# A minibinder against an RND efflux permease

A phenylalanine at the very end of the target chain marked one extreme of the binding site, which ran across helices and loops to an exposed strand edge. The target was an alphaproteobacterial efflux RND transporter permease subunit, possibly just one domain of it. The binder had 80 residues, with three strands and a helix. All structures and binding effects described here came from prediction, not measurement.

Target sequence: FTIKTMIIQANWPGASVKETAQQVTDRIEKKLEELDSLDYTKSVTTAGQTVIFVNLKDTTKARDVVPNWLQVRNMVNDIRAQLPQGVQGPFFNDRFGDVYGNIYAFTADGLTPRQLRDYVEDVRTKILTVPAF

Starting binder: DRFGLVDLRMLLRRRATGEEVIVNQRARSRFESASEAGRRAELRRFARRVADEFLAEVLADADGDVTISLRIALTLLESQ

Predicted structure:
């Protein structure tokens, strides 16, 4: 596995989860798609807060990691003016804590085995029925 | 170049408090196949793998009573 992860955070006090996802999280993630070394992003959005995990490809050489983080900072700062007024951030952390795990720890009591099975089958069914491009 | 993008969005809502969280994963892969049918097959396999991994991670961390809404978007991208 890789340790090539940066965390980006932003706050938008008073915004709903939908507003924050649509107007902050999605815009940042779309810009990040321009990074050649990007493997994937994951994000967790709550009302007025977003945390985005930026993962570089495993093939990224260690000497290139810091330059890639500089590029991420520049790319996201370039779109800062396109983010809604009142947004705080983006804030960047390339020394990462496990913020992703902390957010998921607000707990829901267990799904039954049937509920879990139903969710997995629903996802697989939707993937199989997506129209061809 | 041609890419496949999988965008998974899951809305989690805790029934007891009404708290909501949106979890996204956006992943892309460059296609290797020259034929359209081959690229469609690659996109579907890629999407299945990403969704299986994403769902497993979310469900491993989600305890208790939540309502889950899932949205999946698959895109064939043509860049530069």
């Amino acid at each position: 596995f890789t340790i090539k992860t940066m965390i980006i955070q932003a706050n938008w006090p008073g915004a709903s989860v939908k507003e924050t996802a649509q107007q902050v999280t999605d815009r940042i993630e779309k810009k990040l798609e321009e990074l050649d070394s990007l493997d994937y992003t994951k994000s967790v959005t709550t009302a007025g807060q977003t945390v985005i995990f930026v993962n570089l490809k495993d093939t990224t050489k260690a000497r290139d990691v810091v330059p890639n983080w500089l590029q991420v900072r520049n790319m996201v700062n370039d779109i800062r003016a396109q983010l809604p007024q009142g947004v705080q951030g983006p804030f960047f952390n390339d020394r990462f804590g496990d913020v992703y795990g902390n957010i998921y720890a607000f707990t829901a009591d267990g799904l039954t085995p049937r509920q879990l099975r139903d969710y997995v089958e629903d996802v697989r069914t939707k993937i199989l029925t997506v129209p061809a491009f | 170049d041609r890419f496949g993008l999988v965008d998974l969005r899951m809305l989690l809502r805790r029934r007891a408090t009404g708290e909501e969280v949106i979890v996204n994963q956006r992943a892309r892969s460059r296609f290797e196949s020259a034929s359209e049918a081959g690229r469609r097959a690659e996109l579907r396999r890629f999407a299945r793998r990403v969704a299986d991994e994403f769902l497993a991670e979310v469900l491993a961390d989600a305890d208790g009573d939540v309502t889950i809404s899932l949205r999946i978007a698959l895109t064939l991208l043509e860049s530069q």

The binder's second strand paired with the target's strand at Thr41, Ser43 and Thr45, while its helix and third strand covered the target's helix around Val123. Every replacement below was in the binder, and each variant was built on, and compared with, the best design so far.

## The paired strand

Replacing valine 23 to arginine and glutamine 25 to isoleucine gave a far poorer predicted binder. These second-strand residues had rested against the target's Tyr104 and Lys42, respectively, and the variant had no reliable pose. A long, charged arginine may have fitted badly in the valine's place, though neither change was tested alone.

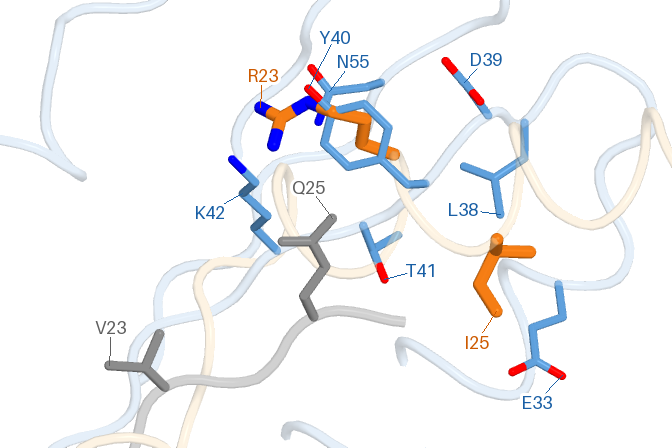
Glutamine 25 to isoleucine and valine 23 to arginine, laid onto the earlier pose near target Tyr40 and Lys42, with old side chains gray, new ones orange and target residues blue. Throughout, dashed lines are the polar contacts of just the one model drawn; some don't hold up in repeat predictions, and the text doesn't count them.

Asparagine 24 to serine with arginine 28 to lysine, on the same strand, ranked about the same. Ser24 kept the backbone pairing but traded a hydrogen bond to the target's Asp26 for bonds to Glu29 and Ser43. Lys28 still reached the backbone of Glu33, lost that of Leu35 and paired with Asp39. These polar exchanges seemed to balance.

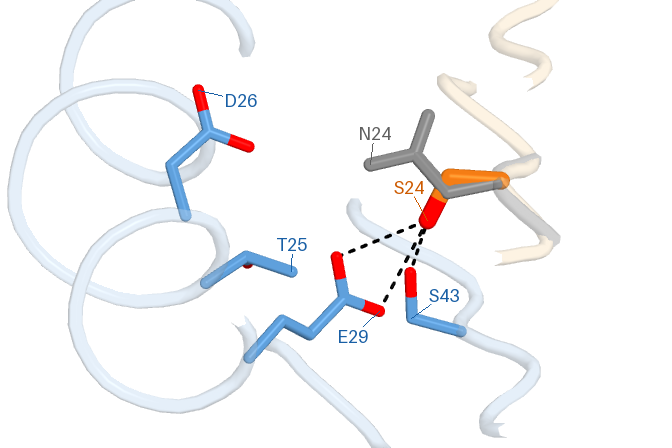
Asparagine 24 to serine beside target Asp26, Glu29 and Ser43.

## The binder's helix and its neighbors

Aspartate 52 to arginine, glycine 64 to serine, leucine 70 to methionine and isoleucine 72 to valine together ranked worse. Helix residue Asp52 had formed a salt bridge with the target's Arg124, loop residue Gly64 had grazed Gly110, and third-strand Leu70 and Ile72 had lain by Val123. No dependable pose emerged. Repulsion from Arg124 was one possible cause.

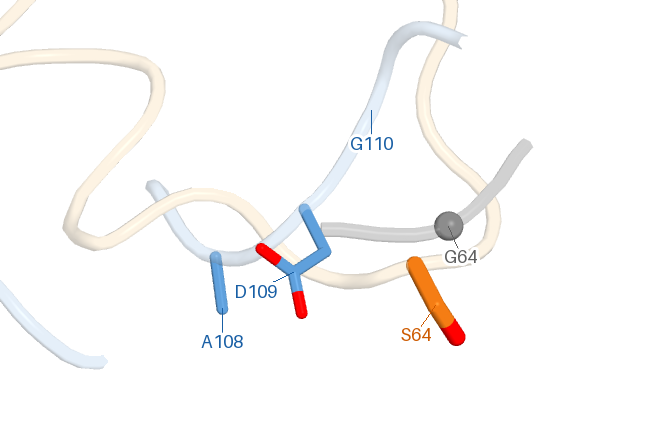
Glycine 64 to serine near target Ala108, Asp109 and Gly110.

In the helix, arginine 40 to tyrosine plus arginine 48 to tryptophan underperformed badly in silico. Arg40 had leaned on the target's Ala132, and Arg48 had brushed Ile127 and Leu128. Rigid rings may have been harder to accommodate than flexible arginines, but there was no trustworthy pose to inspect.

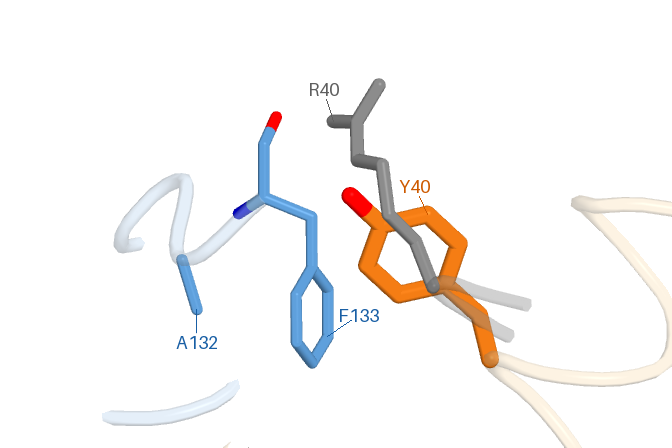
Arginine 40 to tyrosine by target Ala132 and Phe133.

## The strand edge and the helical face

Leucine 5 to isoleucine, asparagine 24 to serine, glutamine 25 to isoleucine and arginine 30 to aspartate ranked far better, and all were carried forward. First-strand Ile5 settled against the target's Glu33, which leucine had only skimmed. Ser24 again bonded to Glu29 and Ser43. Ile25, a branched residue suited to strands, added Tyr40 to its Lys42 contact. Asp30 formed a salt bridge with Lys57 where arginine had found no steady partner, and the binder's Arg28 gained one with Asp36.

Better packing and charge matching probably contributed, though no single replacement could be credited. The result also cast suspicion on Arg23, rather than Ile25, in the first variant.

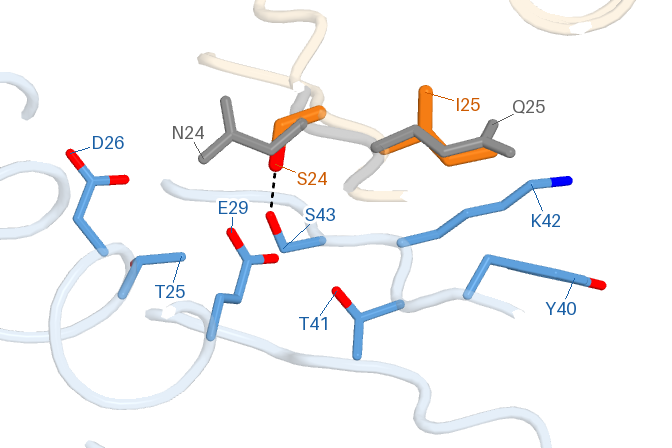
Asparagine 24 to serine and glutamine 25 to isoleucine along target Glu29, Tyr40, Lys42 and Ser43.

Alanine 51 to glycine and aspartate 61 to arginine, both in the helix, were predicted to be harmful. Gly51 lost a faint contact with the target's Val123, and position 61 shifted from Thr107 to Val44, Ile103 and the backbone of Phe106. Those new contacts did not explain the decline; glycine may have destabilized the helix.

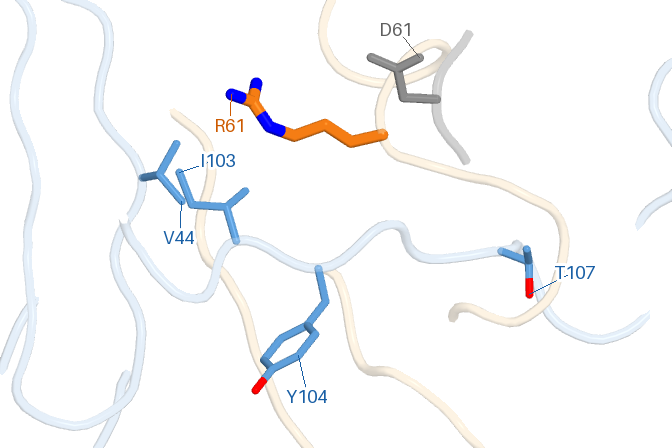
Aspartate 61 to arginine among target Val44, Ile103, Tyr104 and Thr107.

Arginine 28 to glutamine with phenylalanine 54 to tyrosine ranked far worse. Arg28 had bonded to the target's backbone at Glu33, Leu35 and Asp39 and formed the Asp36 salt bridge. The shorter, neutral glutamine barely reached the target, and the binder's Asp30 lost Lys57. On the helix, Tyr54 retained the Lys42 contact. Losing the positive charge looked the likelier cause, although the added hydroxyl could not be excluded.

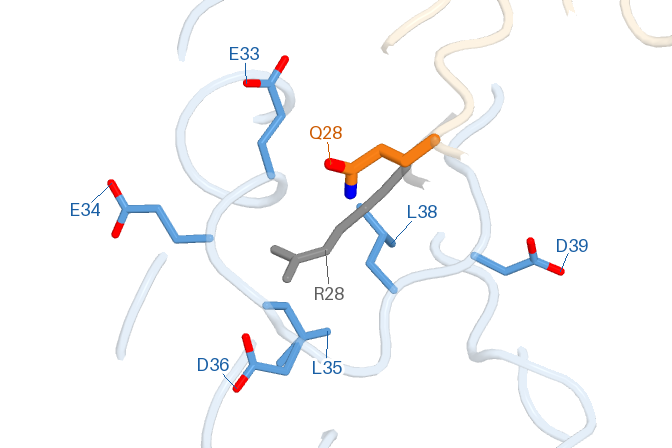
Arginine 28 to glutamine facing target Glu33, Leu35, Asp36 and Asp39.

A much poorer predicted binder came from alanine 47 to methionine and leucine 55 to methionine. These helix positions had faced the target's hydrophobic side chains, Ala47 lightly at Ile127 and Leu55 closely at Val120 and Val123. The variant could not be placed reliably, perhaps because longer side chains crowded the helices.

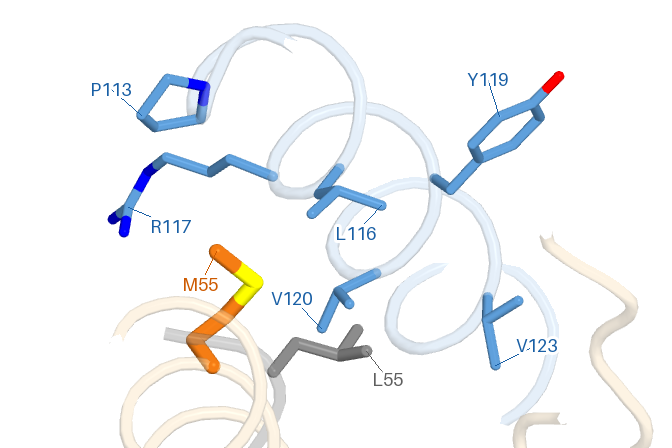
Leucine 55 to methionine near target Tyr119, Val120 and Val123.

Alanine 47 to serine alone was predicted to be harmless but brought no gain and was not kept. The light contact with the target's Ile127 disappeared, suggesting that it had contributed little.

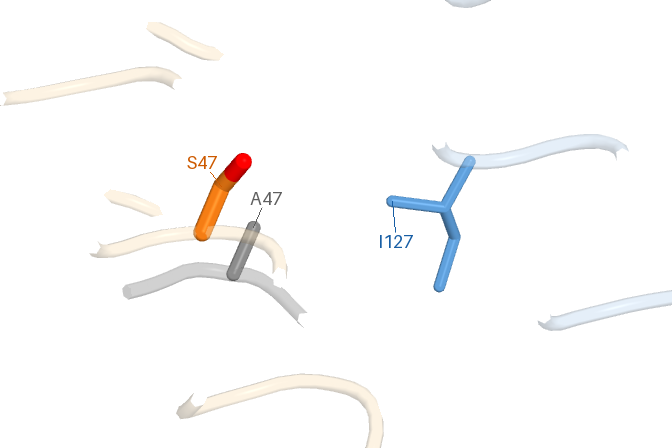
Alanine 47 to serine beside target Ile127.

Isoleucine 22 to tyrosine and isoleucine 72 to valine left the ranking about level. Second-strand Tyr22 moved from the target's Val17 to Ala21 and Thr45, preserving the backbone pairing. Val72 loosened its hold on Ile127, apparently at little cost, which made it an unlikely culprit in its earlier appearance.

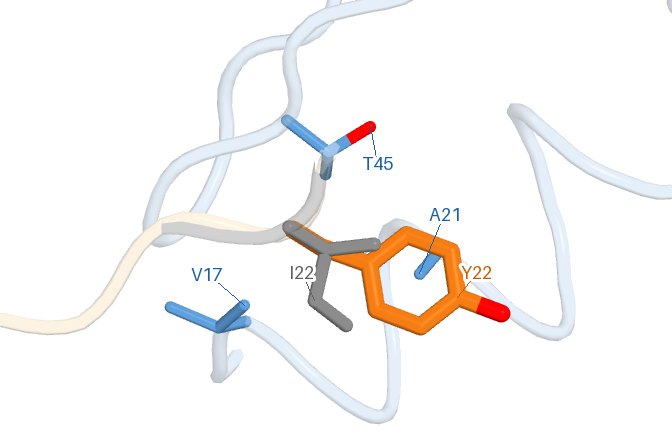
Isoleucine 22 to tyrosine near target Val17, Ala21 and Thr45.

## The third strand and the loops

Leucine 77 to lysine outperformed the best design so far in silico and was retained. This third-strand leucine had scarcely met the target's Glu33, whereas lysine formed a salt bridge with it. As the only replacement, it earned the credit, most plausibly by supplying a complementary charge.

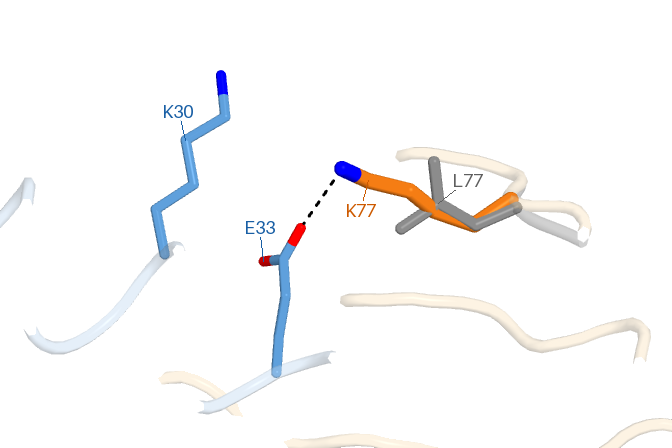
Leucine 77 to lysine beside target Lys30 and Glu33.

Aspartate 63 to valine with threonine 75 to methionine was predicted to be neutral. In the loop, Val63 removed a like charge near the target's Asp109 and nestled against it and Ala108. Third-strand Met75 turned a glancing contact with Phe133 into a firm one. The loss of the binder's Arg26 salt bridge to Glu29 may have offset these gains.

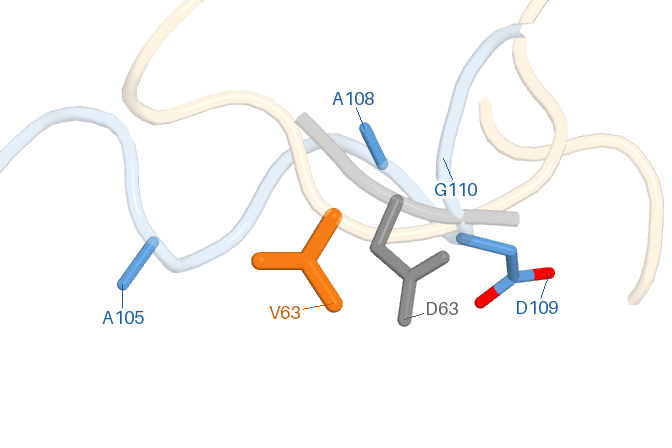
Aspartate 63 to valine by target Ala108, Asp109 and Gly110.

Phenylalanine 31 to leucine and leucine 70 to histidine made a better predicted binder, and both were carried forward. Loop position 31 had no steady target contact before or after. His70 kept the leucine's contact with the target's Val123 and added Tyr119, which the binder's Leu55 now also reached. A flat, partly polar ring plausibly suited that tyrosine, though Leu31 could have helped indirectly.

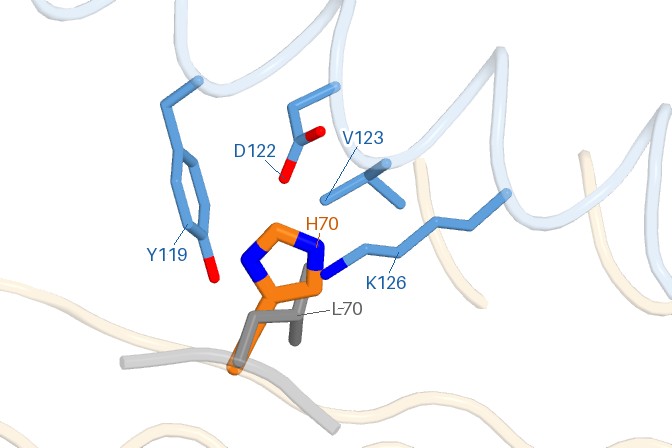
Leucine 70 to histidine among target Tyr119, Asp122, Val123 and Lys126.

Phenylalanine 54 to isoleucine together with leucine 74 to isoleucine was predicted to be very harmful. Ile54 lost the target's Lys42, while third-strand Ile74 kept Phe133 and gained Ile127. Suspicion therefore fell on position 54, where a ring could lie along the lysine's aliphatic stem and a branched residue would suit the helix less well.

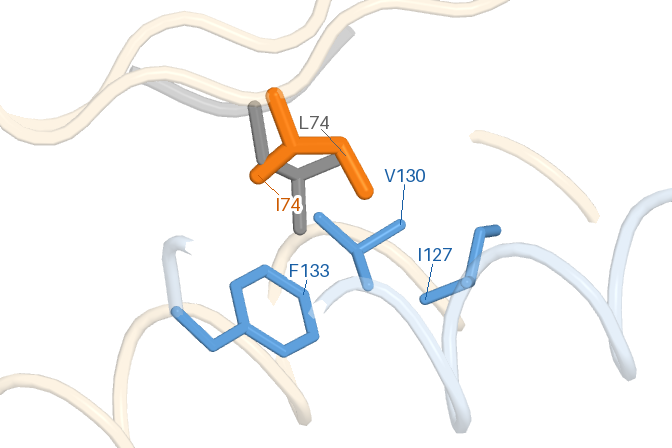
Leucine 74 to isoleucine near target Ile127, Val130 and Phe133.

## Across the binder's sheet

Glutamate 20 to leucine, on its own, ranked far worse. This second-strand residue had made only slight contact with the target's Val17, Thr45, Thr46 and Phe106, yet the variant had no credible pose. Such light contacts did not account for so large an effect.

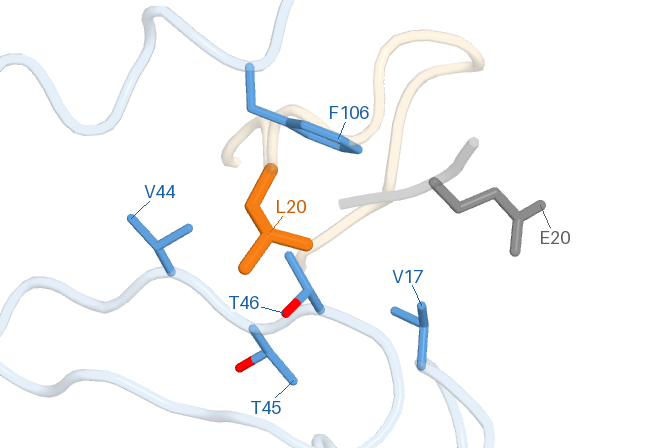
Glutamate 20 to leucine, laid onto the earlier pose near target Val17, Thr45, Thr46 and Phe106.

Arginine 9 to methionine, valine 23 to isoleucine, isoleucine 25 to glycine and aspartate 52 to serine underperformed in silico. First-strand Met9 lost the salt bridge to the target's Asp26. Ile23 gave up Val44 and Tyr104, and Gly25 had no side chain to cover Tyr40 and Lys42. Position 52 only grazed Arg124 either way. Any of the losses could have mattered.

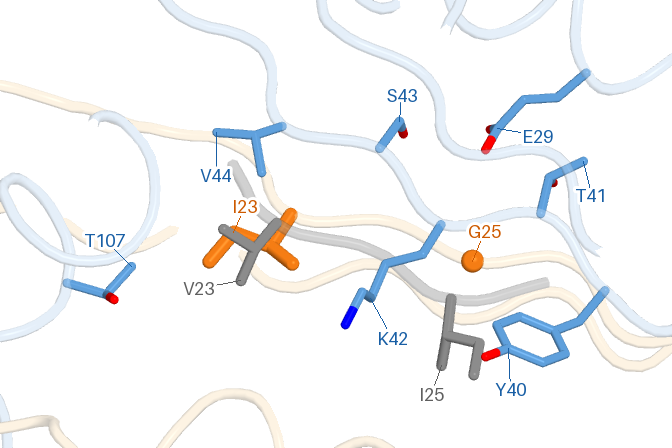
Valine 23 to isoleucine and isoleucine 25 to glycine along target Tyr40, Lys42, Ser43 and Val44.

On the second strand, isoleucine 22 to asparagine and arginine 26 to tyrosine yielded a poorer predicted binder. Both kept their backbone pairing, and Asn22 exchanged the target's Val17 for Ala21. Tyr26 lay against Glu29, Lys30 and Glu33 and hydrogen-bonded to the last, but could not reproduce the arginine's salt bridges to Asp26, Glu29 and Glu33. That lost charge was the likelier explanation.

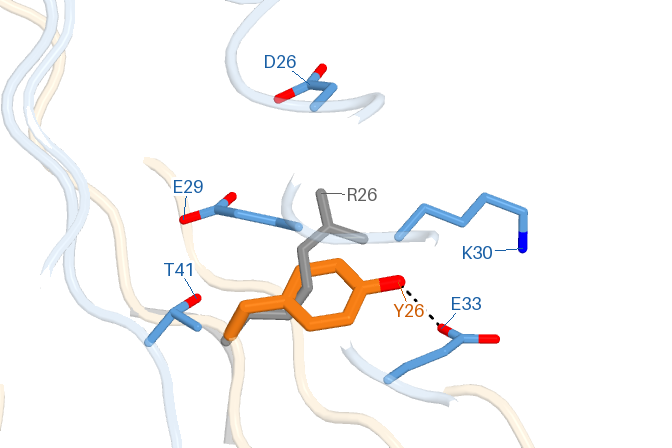
Arginine 26 to tyrosine facing target Asp26, Glu29, Lys30 and Glu33.

Alanine 73 to serine ranked about the same and was not kept. Neither side chain at this third-strand position made steady contact with the target, consistent with the unchanged prediction.

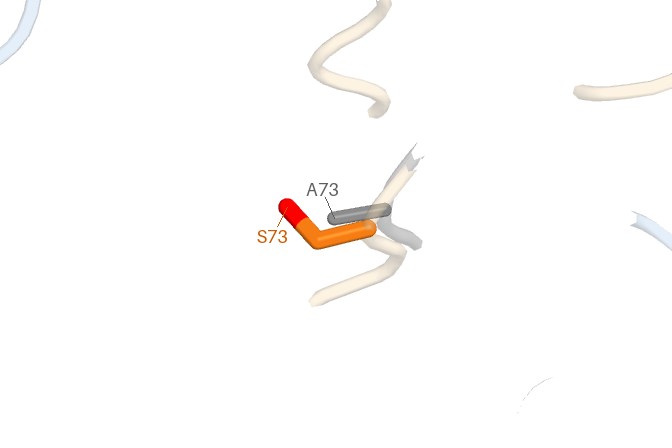
Alanine 73 to serine, with no target residue close enough to be drawn.

## What the target wants

The best design overall was the variant that introduced Leu31 and His70, on top of Ile5, Ser24, Ile25, Asp30 and Lys77. It ranked far better than the start, and its interface was predicted with confidence.

Final binder: DRFGIVDLRMLLRRRATGEEVIVSIRARSDLESASEAGRRAELRRFARRVADEFLAEVLADADGDVTISHRIALTLKESQ

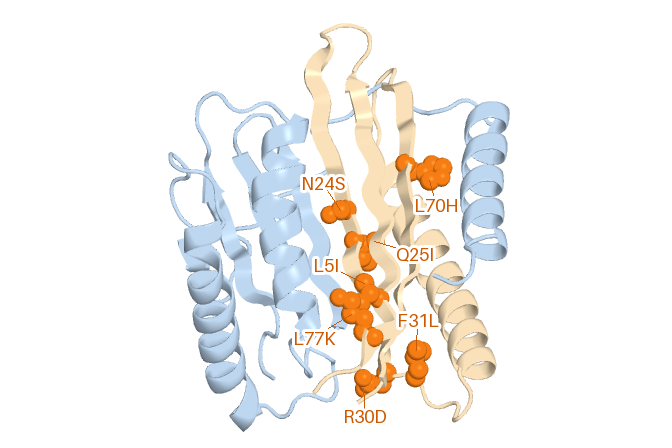
The final complex, with the target pale blue, the binder pale orange and side chains that differ from the start as orange spheres.

The predictions favored a binder strand paired with the target's edge from Asp39 to Thr45, with valine at binder position 23, a small polar residue at 24 and isoleucine at 25. They favored positive side chains at binder positions 9, 26, 28 and 77 against the target's acidic Asp26, Glu29, Glu33 and Asp36, and a negative one at 30 against Lys57. Lys77 was the only gain isolated to one replacement.

Elsewhere, the preferred design placed Phe54 against the target's Lys42, and Leu55 and His70 against Tyr119 and Val123. Position 47 stayed small, while 22 and 72 tolerated some change.

The clearest thing to avoid was leucine in place of the binder's Glu20. On weaker evidence from combined replacements, the predictions also disfavored neutralizing the arginines facing the acidic patch, putting arginine at 23 or 52, replacing Phe54, and adding glycine, methionines or large rings at the helix positions tried.